# Mutating a minibinder against a Salmonella TetR-family regulator

The target is a TetR-family transcriptional regulator from Salmonella enterica I.

Target sequence, possibly a single domain: MKLSAEVCDLSEDMRSTMDKGAQEIMALLARALEDGRNSHCLHFTGQPLPQAQVLYALWLGANLQAKISRSAAPLENALAHVKTIIATPEQ

Starting binder sequence: GKKEEAKKRAKEKIKAAKKKLKKLKKEYSDNEELTELINLNIKIAESNEKPIEEDDDLDAQILMTYVVIAIMAVASIYVLAL

Predicted complex (target, then binder):
């Protein structure tokens, strides 16, 4: 029981640290997206934070694929898709 | 004007992302899989840096896309390193 509690504490500390880091990163991404849209340098639909979360999830998946395949191709494909989503003029 | 300032900000952010990626590469140098992934992300950043420097007509929309991607690249490495 005590050892299990100590392991749970380590896992929760790691989860909490990752969550705080992810939240800070998402805020930075959302601010960059908002600044870009307000300056008319970026176009995308919806709110900055939800869009940042989607783009980050896409890029994270692309990095995992690149790691597994030992190839830049998943990153190049994801980059091309992101350019279509956030650089396309709003219709 | 606006395009020149956007180019300057994009160049600065991409350079900052490359610097962070190189720091992470040193920090995790004993992890070959992560080092290889960091190198792939550095390659992407470098491939997108030259068009910004050389193309005076490059759309500001495209420039800010590179800034977003540079931030996402650094964020992805932090998450995968944990």
């Amino acid at each position: 029981m005590k050892l299990s509690a100590e392991v749970c504490d380590l896992s929760e500390d790691m989860r909490s640290t990752m969550d705080k880091g992810a939240q800070e990163i998402m805020a930075l991404l959302a601010r960059a997206l908002e600044d870009g849209r307000n300056s008319h340098c970026l176009h995308f639909t919806g709110q900055p934070l939800p869009q940042a979360q989607v783009l980050y999830a896409l890029w994270l998946g692309a990095n995992l694929q690149a790691k597994i395949s030992r190839s830049a191709a998943p990153l190049e494909n994801a980059l091309a898709h992101v350019k279509t989503i956030i650089a396309t003029p709003e219709q | 004007g606006k395009k020149e300032e956007a180019k300057k900000r994009a160049k600065e952010k991409i350079k900052a992302a490359k610097k962070k990626l190189k720091k992470l590469k040193k920090e995790y140098s004993d992890n070959e899989e992560l080092t290889e992934l960091i190198n792939l992300n550095i390659k992407i950043a470098e491939s997108n840096e030259k068009p910004i420097e050389e193309d005076d007509d490059l759309d500001a929309q495209i420039l800010m896309t590179y800034v977003v991607i540079a931030i996402m690249a650094v964020a992805s490495i932090y998450v995968l390193a944990l």

None of these binders has been made or assayed, so all structures and binding effects are predictions.

## Trial 1: Asn48→Phe and Ala73→Ile

Binder mutations Asn48→Phe in helix 2 and Ala73→Ile in helix 3 are predicted to be beneficial together, and this variant becomes the working design. The starting binder cannot be placed reliably on the target. Now Phe48 rests against target Leu79, and Ile73 against target Trp59. Matching hydrophobic surfaces plausibly settle the binder, though either mutation could be responsible.

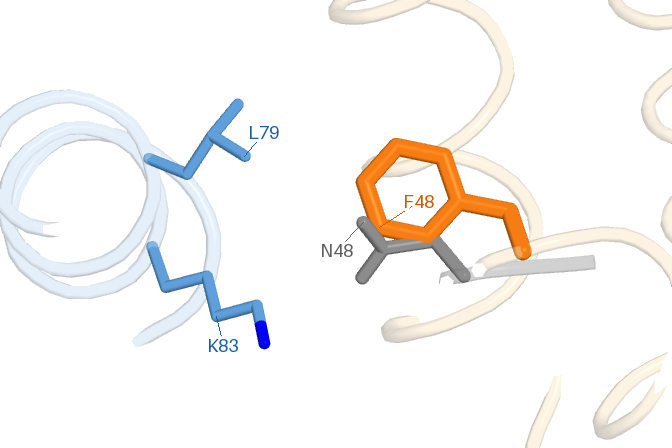
Asn48→Phe near target Leu79 and Lys83, with the old side chain gray, the new one orange and target residues blue. Only one of the repeated predictions is pictured each time, with dashes for its possible hydrogen bonds; a bond that most other predictions lack is treated as absent in the text.

## Trial 2: Leu40→Trp

Leu40→Trp in helix 2 is predicted to be neutral, so leucine stays. Leucine touches target Ala72, while the broad indole also reaches target Ala66, Arg70, Ser71 and Leu75. Elsewhere, binder Ile69 gains target Val82, but binder Lys2, Arg9 and Ser76 lose polar interactions. Those losses may cancel the extra packing.

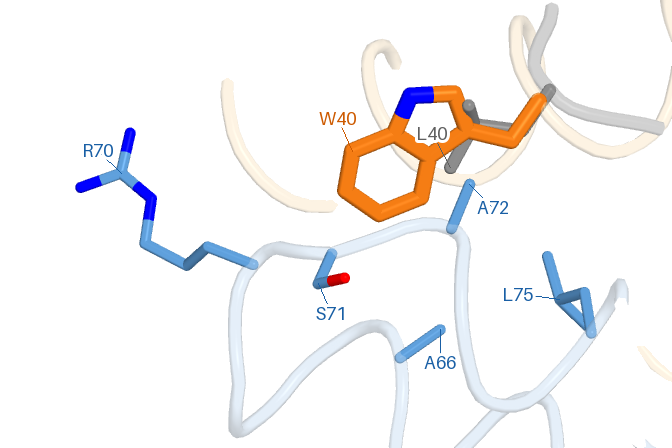
Leu40→Trp with target Ala66, Arg70, Ser71, Ala72 and Leu75.

## Trial 3: Met72→Tyr

Met72→Tyr in helix 3 scores far below the working design and is dropped. Methionine nestles among target Leu29, Leu55, Trp59 and Val82, whereas the tyrosine variant has no dependable placement. This hydrophobic pocket probably accepts a flexible chain more easily than a rigid ring with a polar tip.

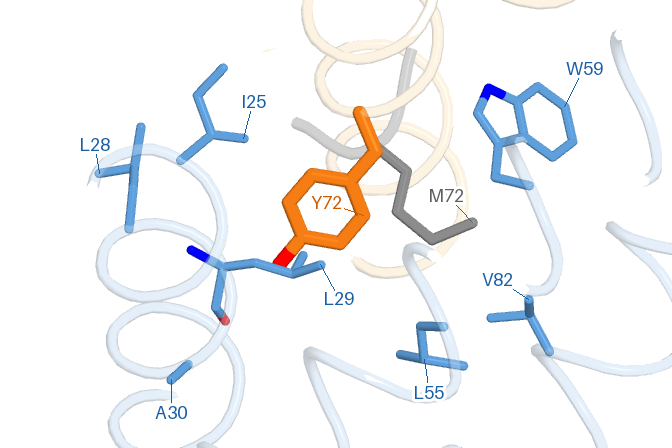
Met72→Tyr laid onto the earlier pose, among target residues including Leu29, Leu55, Trp59 and Val82.

## Trial 4: Lys2→Arg and Thr65→Asp

With Lys2→Arg in helix 1 and Thr65→Asp in helix 3, computed binding goes down, and neither is kept. Lys2 hydrogen-bonds to the backbone of target Ser39, and Thr65 grazes target Leu42, Lys83, Ile86 and Ala87. Neither replacement holds a contact, and binder Arg9 loses its salt bridge to target Asp35. A carboxylate may be unwelcome beside that largely nonpolar patch, but its effect is not isolated.

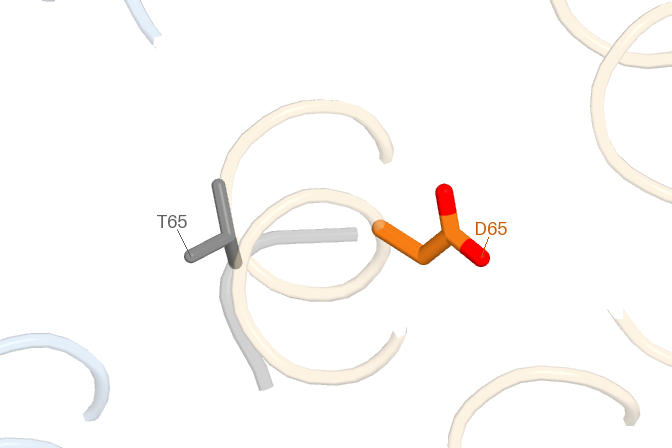
Thr65→Asp with the old binder laid onto the new pose and no target residue close enough to draw.

## Trial 5: Gln61→Leu

Gln61→Leu in helix 3 is predicted to be strongly deleterious and is discarded. Glutamine lies against target Cys41 and Ala87 and hydrogen-bonds to the latter's backbone. Leucine's side chain cannot make that bond, and the binder's position becomes uncertain, suggesting that the amide helps locate the helix.

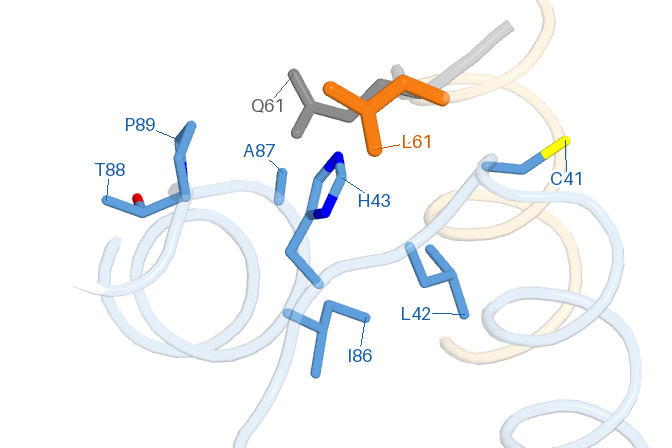
Gln61→Leu near target Cys41, Leu42, Ile86 and Ala87.

## Trial 6: Ile69→Val

Ile69→Val in helix 3 scores above the working design and is carried forward. Both side chains touch target Leu79. Meanwhile, binder Met72 loses contact with target Val82, and binder Ser76 its hydrogen bond to target Trp59. The smaller residue might ease crowding, but the contacts do not explain the gain.

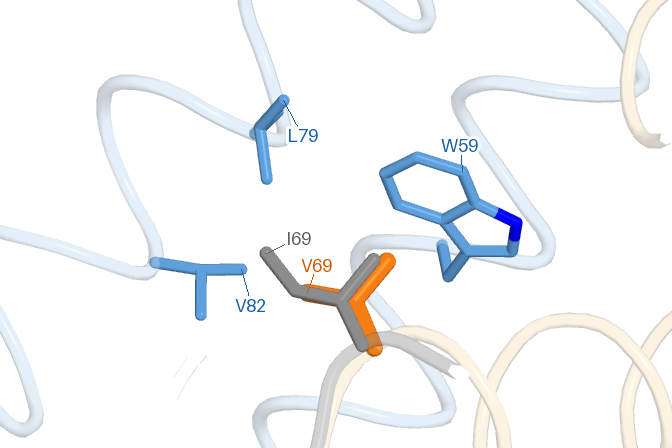
Ile69→Val with target Trp59, Leu79 and Val82.

## Trial 7: Ser76→Pro and Leu80→Lys

With Ser76→Pro in helix 3 and Leu80→Lys in the following loop, the modelled interface deteriorates sharply, so both are rejected. Ser76 touches target Leu60, and Leu80 meets target Leu60 and Asn63. Neither replacement stays engaged, the binder shifts, and its Asn41 loses a hydrogen bond to target Trp59. Proline may distort the helix, while lysine puts charge where a hydrophobic contact was.

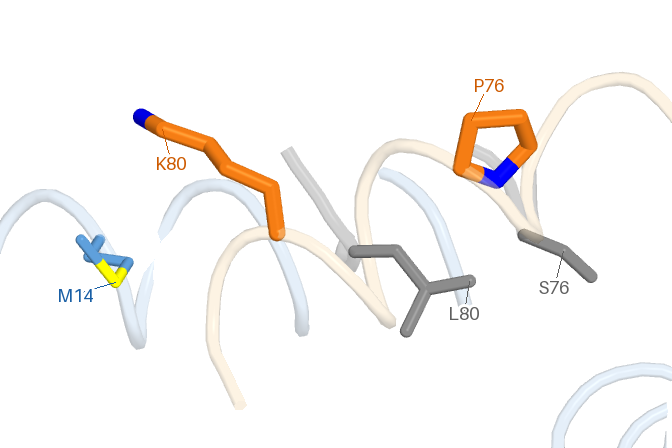
Ser76→Pro and Leu80→Lys with target Met14, the old binder laid onto the new pose.

## Trial 8: Ile44→Phe and Ala75→Leu

Combining Ile44→Phe in helix 2 with Ala75→Leu in helix 3 is inferior by the score, and the working design stands. Phenylalanine retains isoleucine's contacts with target Trp59 and Leu75 and adds Glu76 and Leu79. At binder position 75, leucine keeps target Ile25 but loses Tyr56. Binder Arg9 and Asn41 also lose polar interactions, so the added bulk may disturb the wider fit.

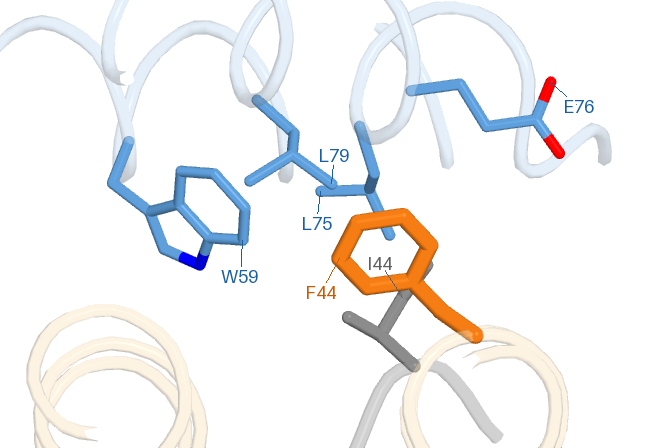
Ile44→Phe with target Trp59, Leu75, Glu76 and Leu79.

## Trial 9: Leu40→Trp and Thr65→Gln

When Leu40→Trp is paired with Thr65→Gln, computed binding goes up greatly, and both join the working design. Tryptophan keeps leucine's contacts with target Ala72 and Leu75 and adds Ala66, Arg70 and Ser71. Glutamine settles against target Ile86 and Ala87, which threonine only brushes. Binder Glu36 gains a salt bridge to target Arg70, while binder Glu33 loses one to target Lys67.

Tryptophan alone is neutral in trial 2, hinting that glutamine's longer reach matters. However, that variant also lacks the binder's Val69, so the gain may depend on the combination.

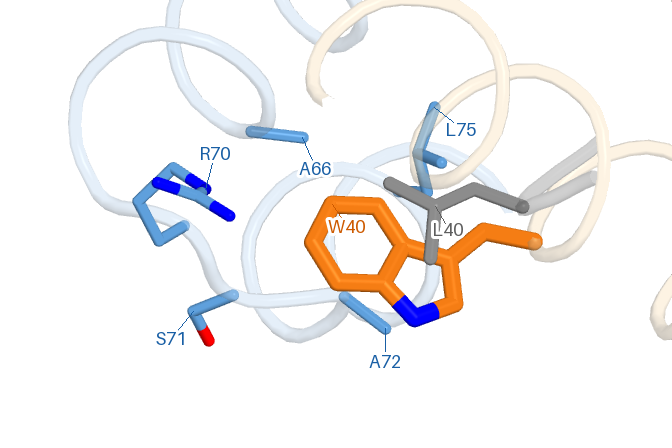
Leu40→Trp beside target Ala66, Arg70, Ser71, Ala72 and Leu75.

## Trial 10: Phe48→Tyr and Ser76→Arg

Phe48→Tyr with Ser76→Arg scores far below the working design and is set aside. Beforehand, Phe48 only skims target Leu79, and Ser76 lightly touches target Tyr56, Trp59, Leu60 and Asn63. Afterwards, no convincing complex is predicted. Arginine may be too large for serine's space, though tyrosine's hydroxyl could also contribute.

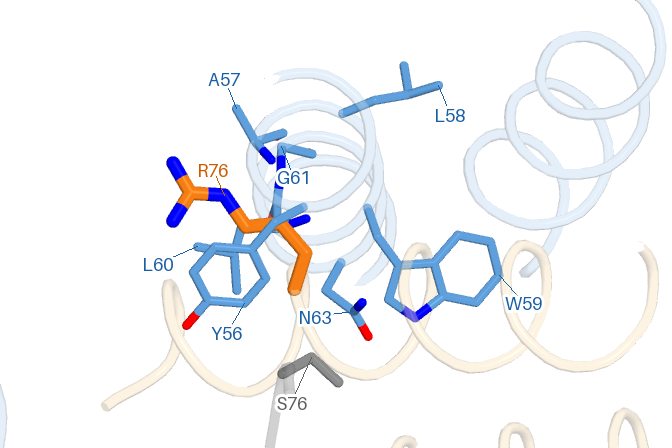
Ser76→Arg laid onto the earlier pose, near target Tyr56, Trp59, Leu60 and Asn63.

## Trial 11: Glu32→Leu and Asn41→Asp

The helix 2 pair Glu32→Leu and Asn41→Asp is predicted to be highly deleterious and is not retained. Glu32 makes only a glancing contact with target Arg70, which leucine loses. Asn41 hydrogen-bonds to target Trp59 and Asn63, whereas aspartate merely grazes them. Trading a neutral amide for a charged group that cannot donate hydrogen bonds seems the likelier problem.

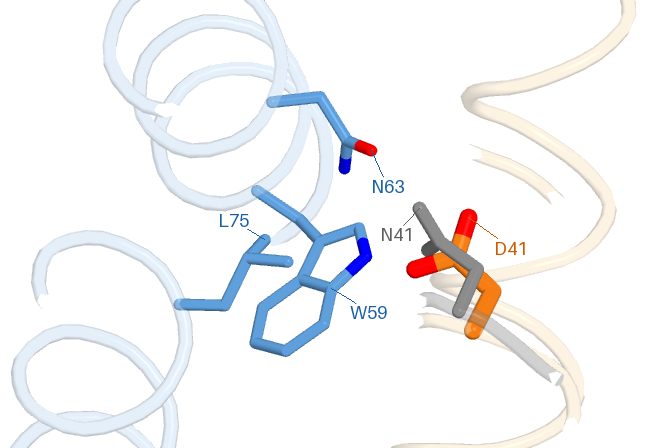
Asn41→Asp with target Trp59, Asn63 and Leu75.

## Trial 12: Trp40→Tyr and Leu80→Ser

Trp40→Tyr and Leu80→Ser send computed binding down steeply, so neither stays. Tyrosine adds hydrogen bonds to the target backbone at Arg70 and Ser71 but gives up target Leu75. Serine only brushes target Asn63, where leucine packs, and binder Ala75 loses its backbone hydrogen bond to target Tyr56. The new bonds apparently cannot offset these losses.

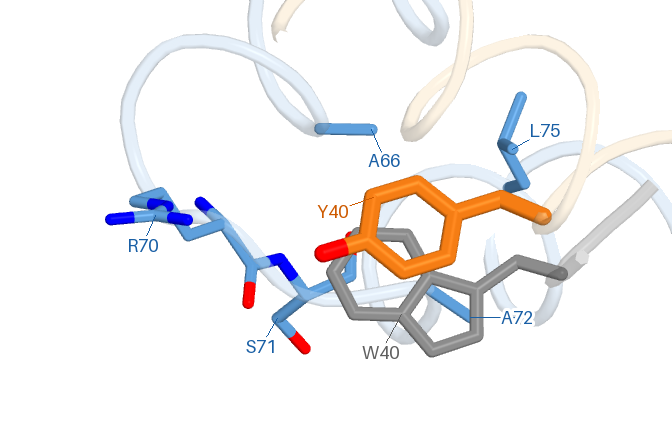
Trp40→Tyr with target Ala66, Arg70, Ser71, Ala72 and Leu75.

## Trial 13: Arg9→His and Asn41→Lys

Arg9→His in helix 1 plus Asn41→Lys is far inferior by the score and is dropped. The shorter, mostly uncharged histidine loses arginine's salt bridge to target Asp35. Lysine still hydrogen-bonds to target Asn63 but only leans on Trp59, which also loses contact with binder Ile44 and Ile73. Despite new backbone hydrogen bonds to Trp59, the lost bridge or altered packing could account for the decline.

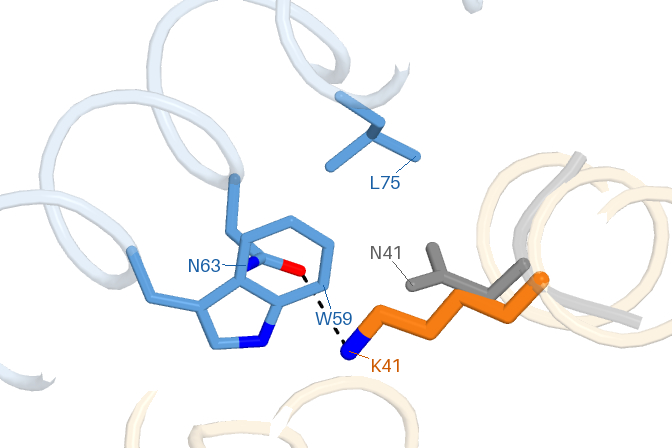
Asn41→Lys with target Trp59, Asn63 and Leu75.

## Trial 14: Leu37→Gln and Ala75→Val

With Leu37→Gln in helix 2 and Ala75→Val, the modelled interface deteriorates greatly, and the working design is unchanged. Leu37 lies against target Asn63 and Lys67; glutamine keeps the latter contact and hydrogen-bonds to the Asn63 backbone. Valine retains target Ile25 and Tyr56 but loses alanine's backbone hydrogen bond to Tyr56. Reduced nonpolar packing or valine's weaker helix preference could be responsible.

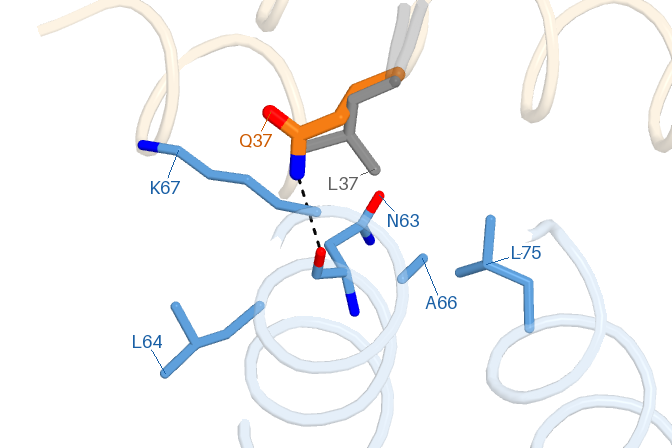
Leu37→Gln near target Asn63, Ala66 and Lys67.

## Trial 15: Arg9→Phe and Ile71→Phe

Arg9→Phe together with Ile71→Phe in helix 3 scores below the working design and is discarded. Phe9 cannot replace the salt bridge to target Asp35, and binder Lys2 lets go of target Ser39. Phe71 keeps target Leu28 but trades Leu29 for Ala32. Contacts gained elsewhere seem insufficient to compensate for releasing helix 1.

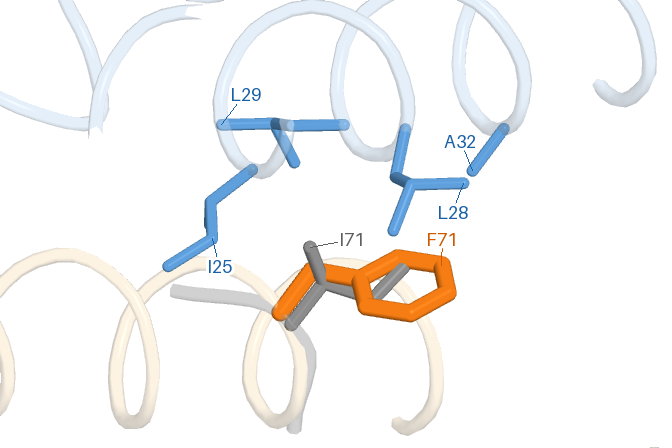
Ile71→Phe with target Ile25, Leu28, Leu29 and Ala32.

## Trial 16: Glu33→His and Ala75→Ile

Glu33→His in helix 2 with Ala75→Ile is predicted to be deleterious and is not adopted. Histidine preserves glutamate's contact with target Arg70 and adds a hydrogen bond. Isoleucine reaches target Trp59 and Leu60 as well as Ile25 and Tyr56, but the backbone hydrogen bond to Tyr56 disappears. That loss, or removing negative charge near Arg70, may outweigh the gains.

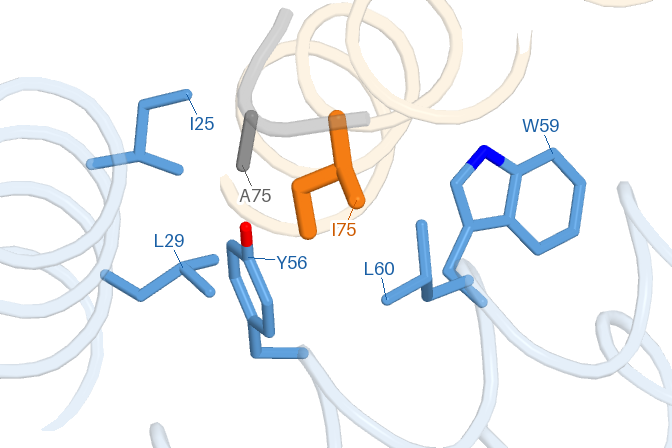
Ala75→Ile with target Ile25, Leu29, Tyr56, Trp59 and Leu60.

## What this target wants from a binder

The best design comes from trial 9 and carries Leu40→Trp, Asn48→Phe, Thr65→Gln, Ile69→Val and Ala73→Ile. It scores far above the start, with a confidently predicted interface.

Final sequence: GKKEEAKKRAKEKIKAAKKKLKKLKKEYSDNEELTELINWNIKIAESFEKPIEEDDDLDAQILMQYVVVAIMIVASIYVLAL

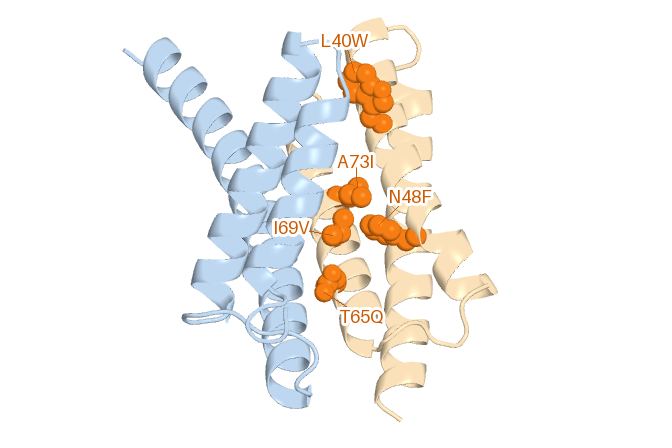
The final complex, with the target pale blue, the binder pale orange and mutated side chains as orange spheres.

The predictions favor a hydrophobic face on helix 3, with flexible Met72 among target Leu29, Leu55, Trp59 and Val82, flanked by binder Val68, Val69, Ile71 and Ile73. On helix 2, they favor aliphatic Leu37 and Ile44, with Trp40 covering the target surface around Arg70 and Leu75. That tryptophan pays off in the design that also carries Gln65 and Val69.

The favored polar groups have specific partners: the binder's Asn41 amide with target Trp59 and Asn63, its positive Lys2 and Arg9 with target Ser39 and Asp35, and its negative Glu36 with target Arg70. Binder position 61 prefers glutamine to leucine.

The clearest binder mutations to avoid are Met72→Tyr and Gln61→Leu. Paired mutations argue more tentatively against enlarging Ala75, putting proline or arginine at 76, charging position 41, placing aspartate at 65 or making Leu80 polar. In these models, extra local contacts often fail to help when existing hydrogen bonds and salt bridges are lost.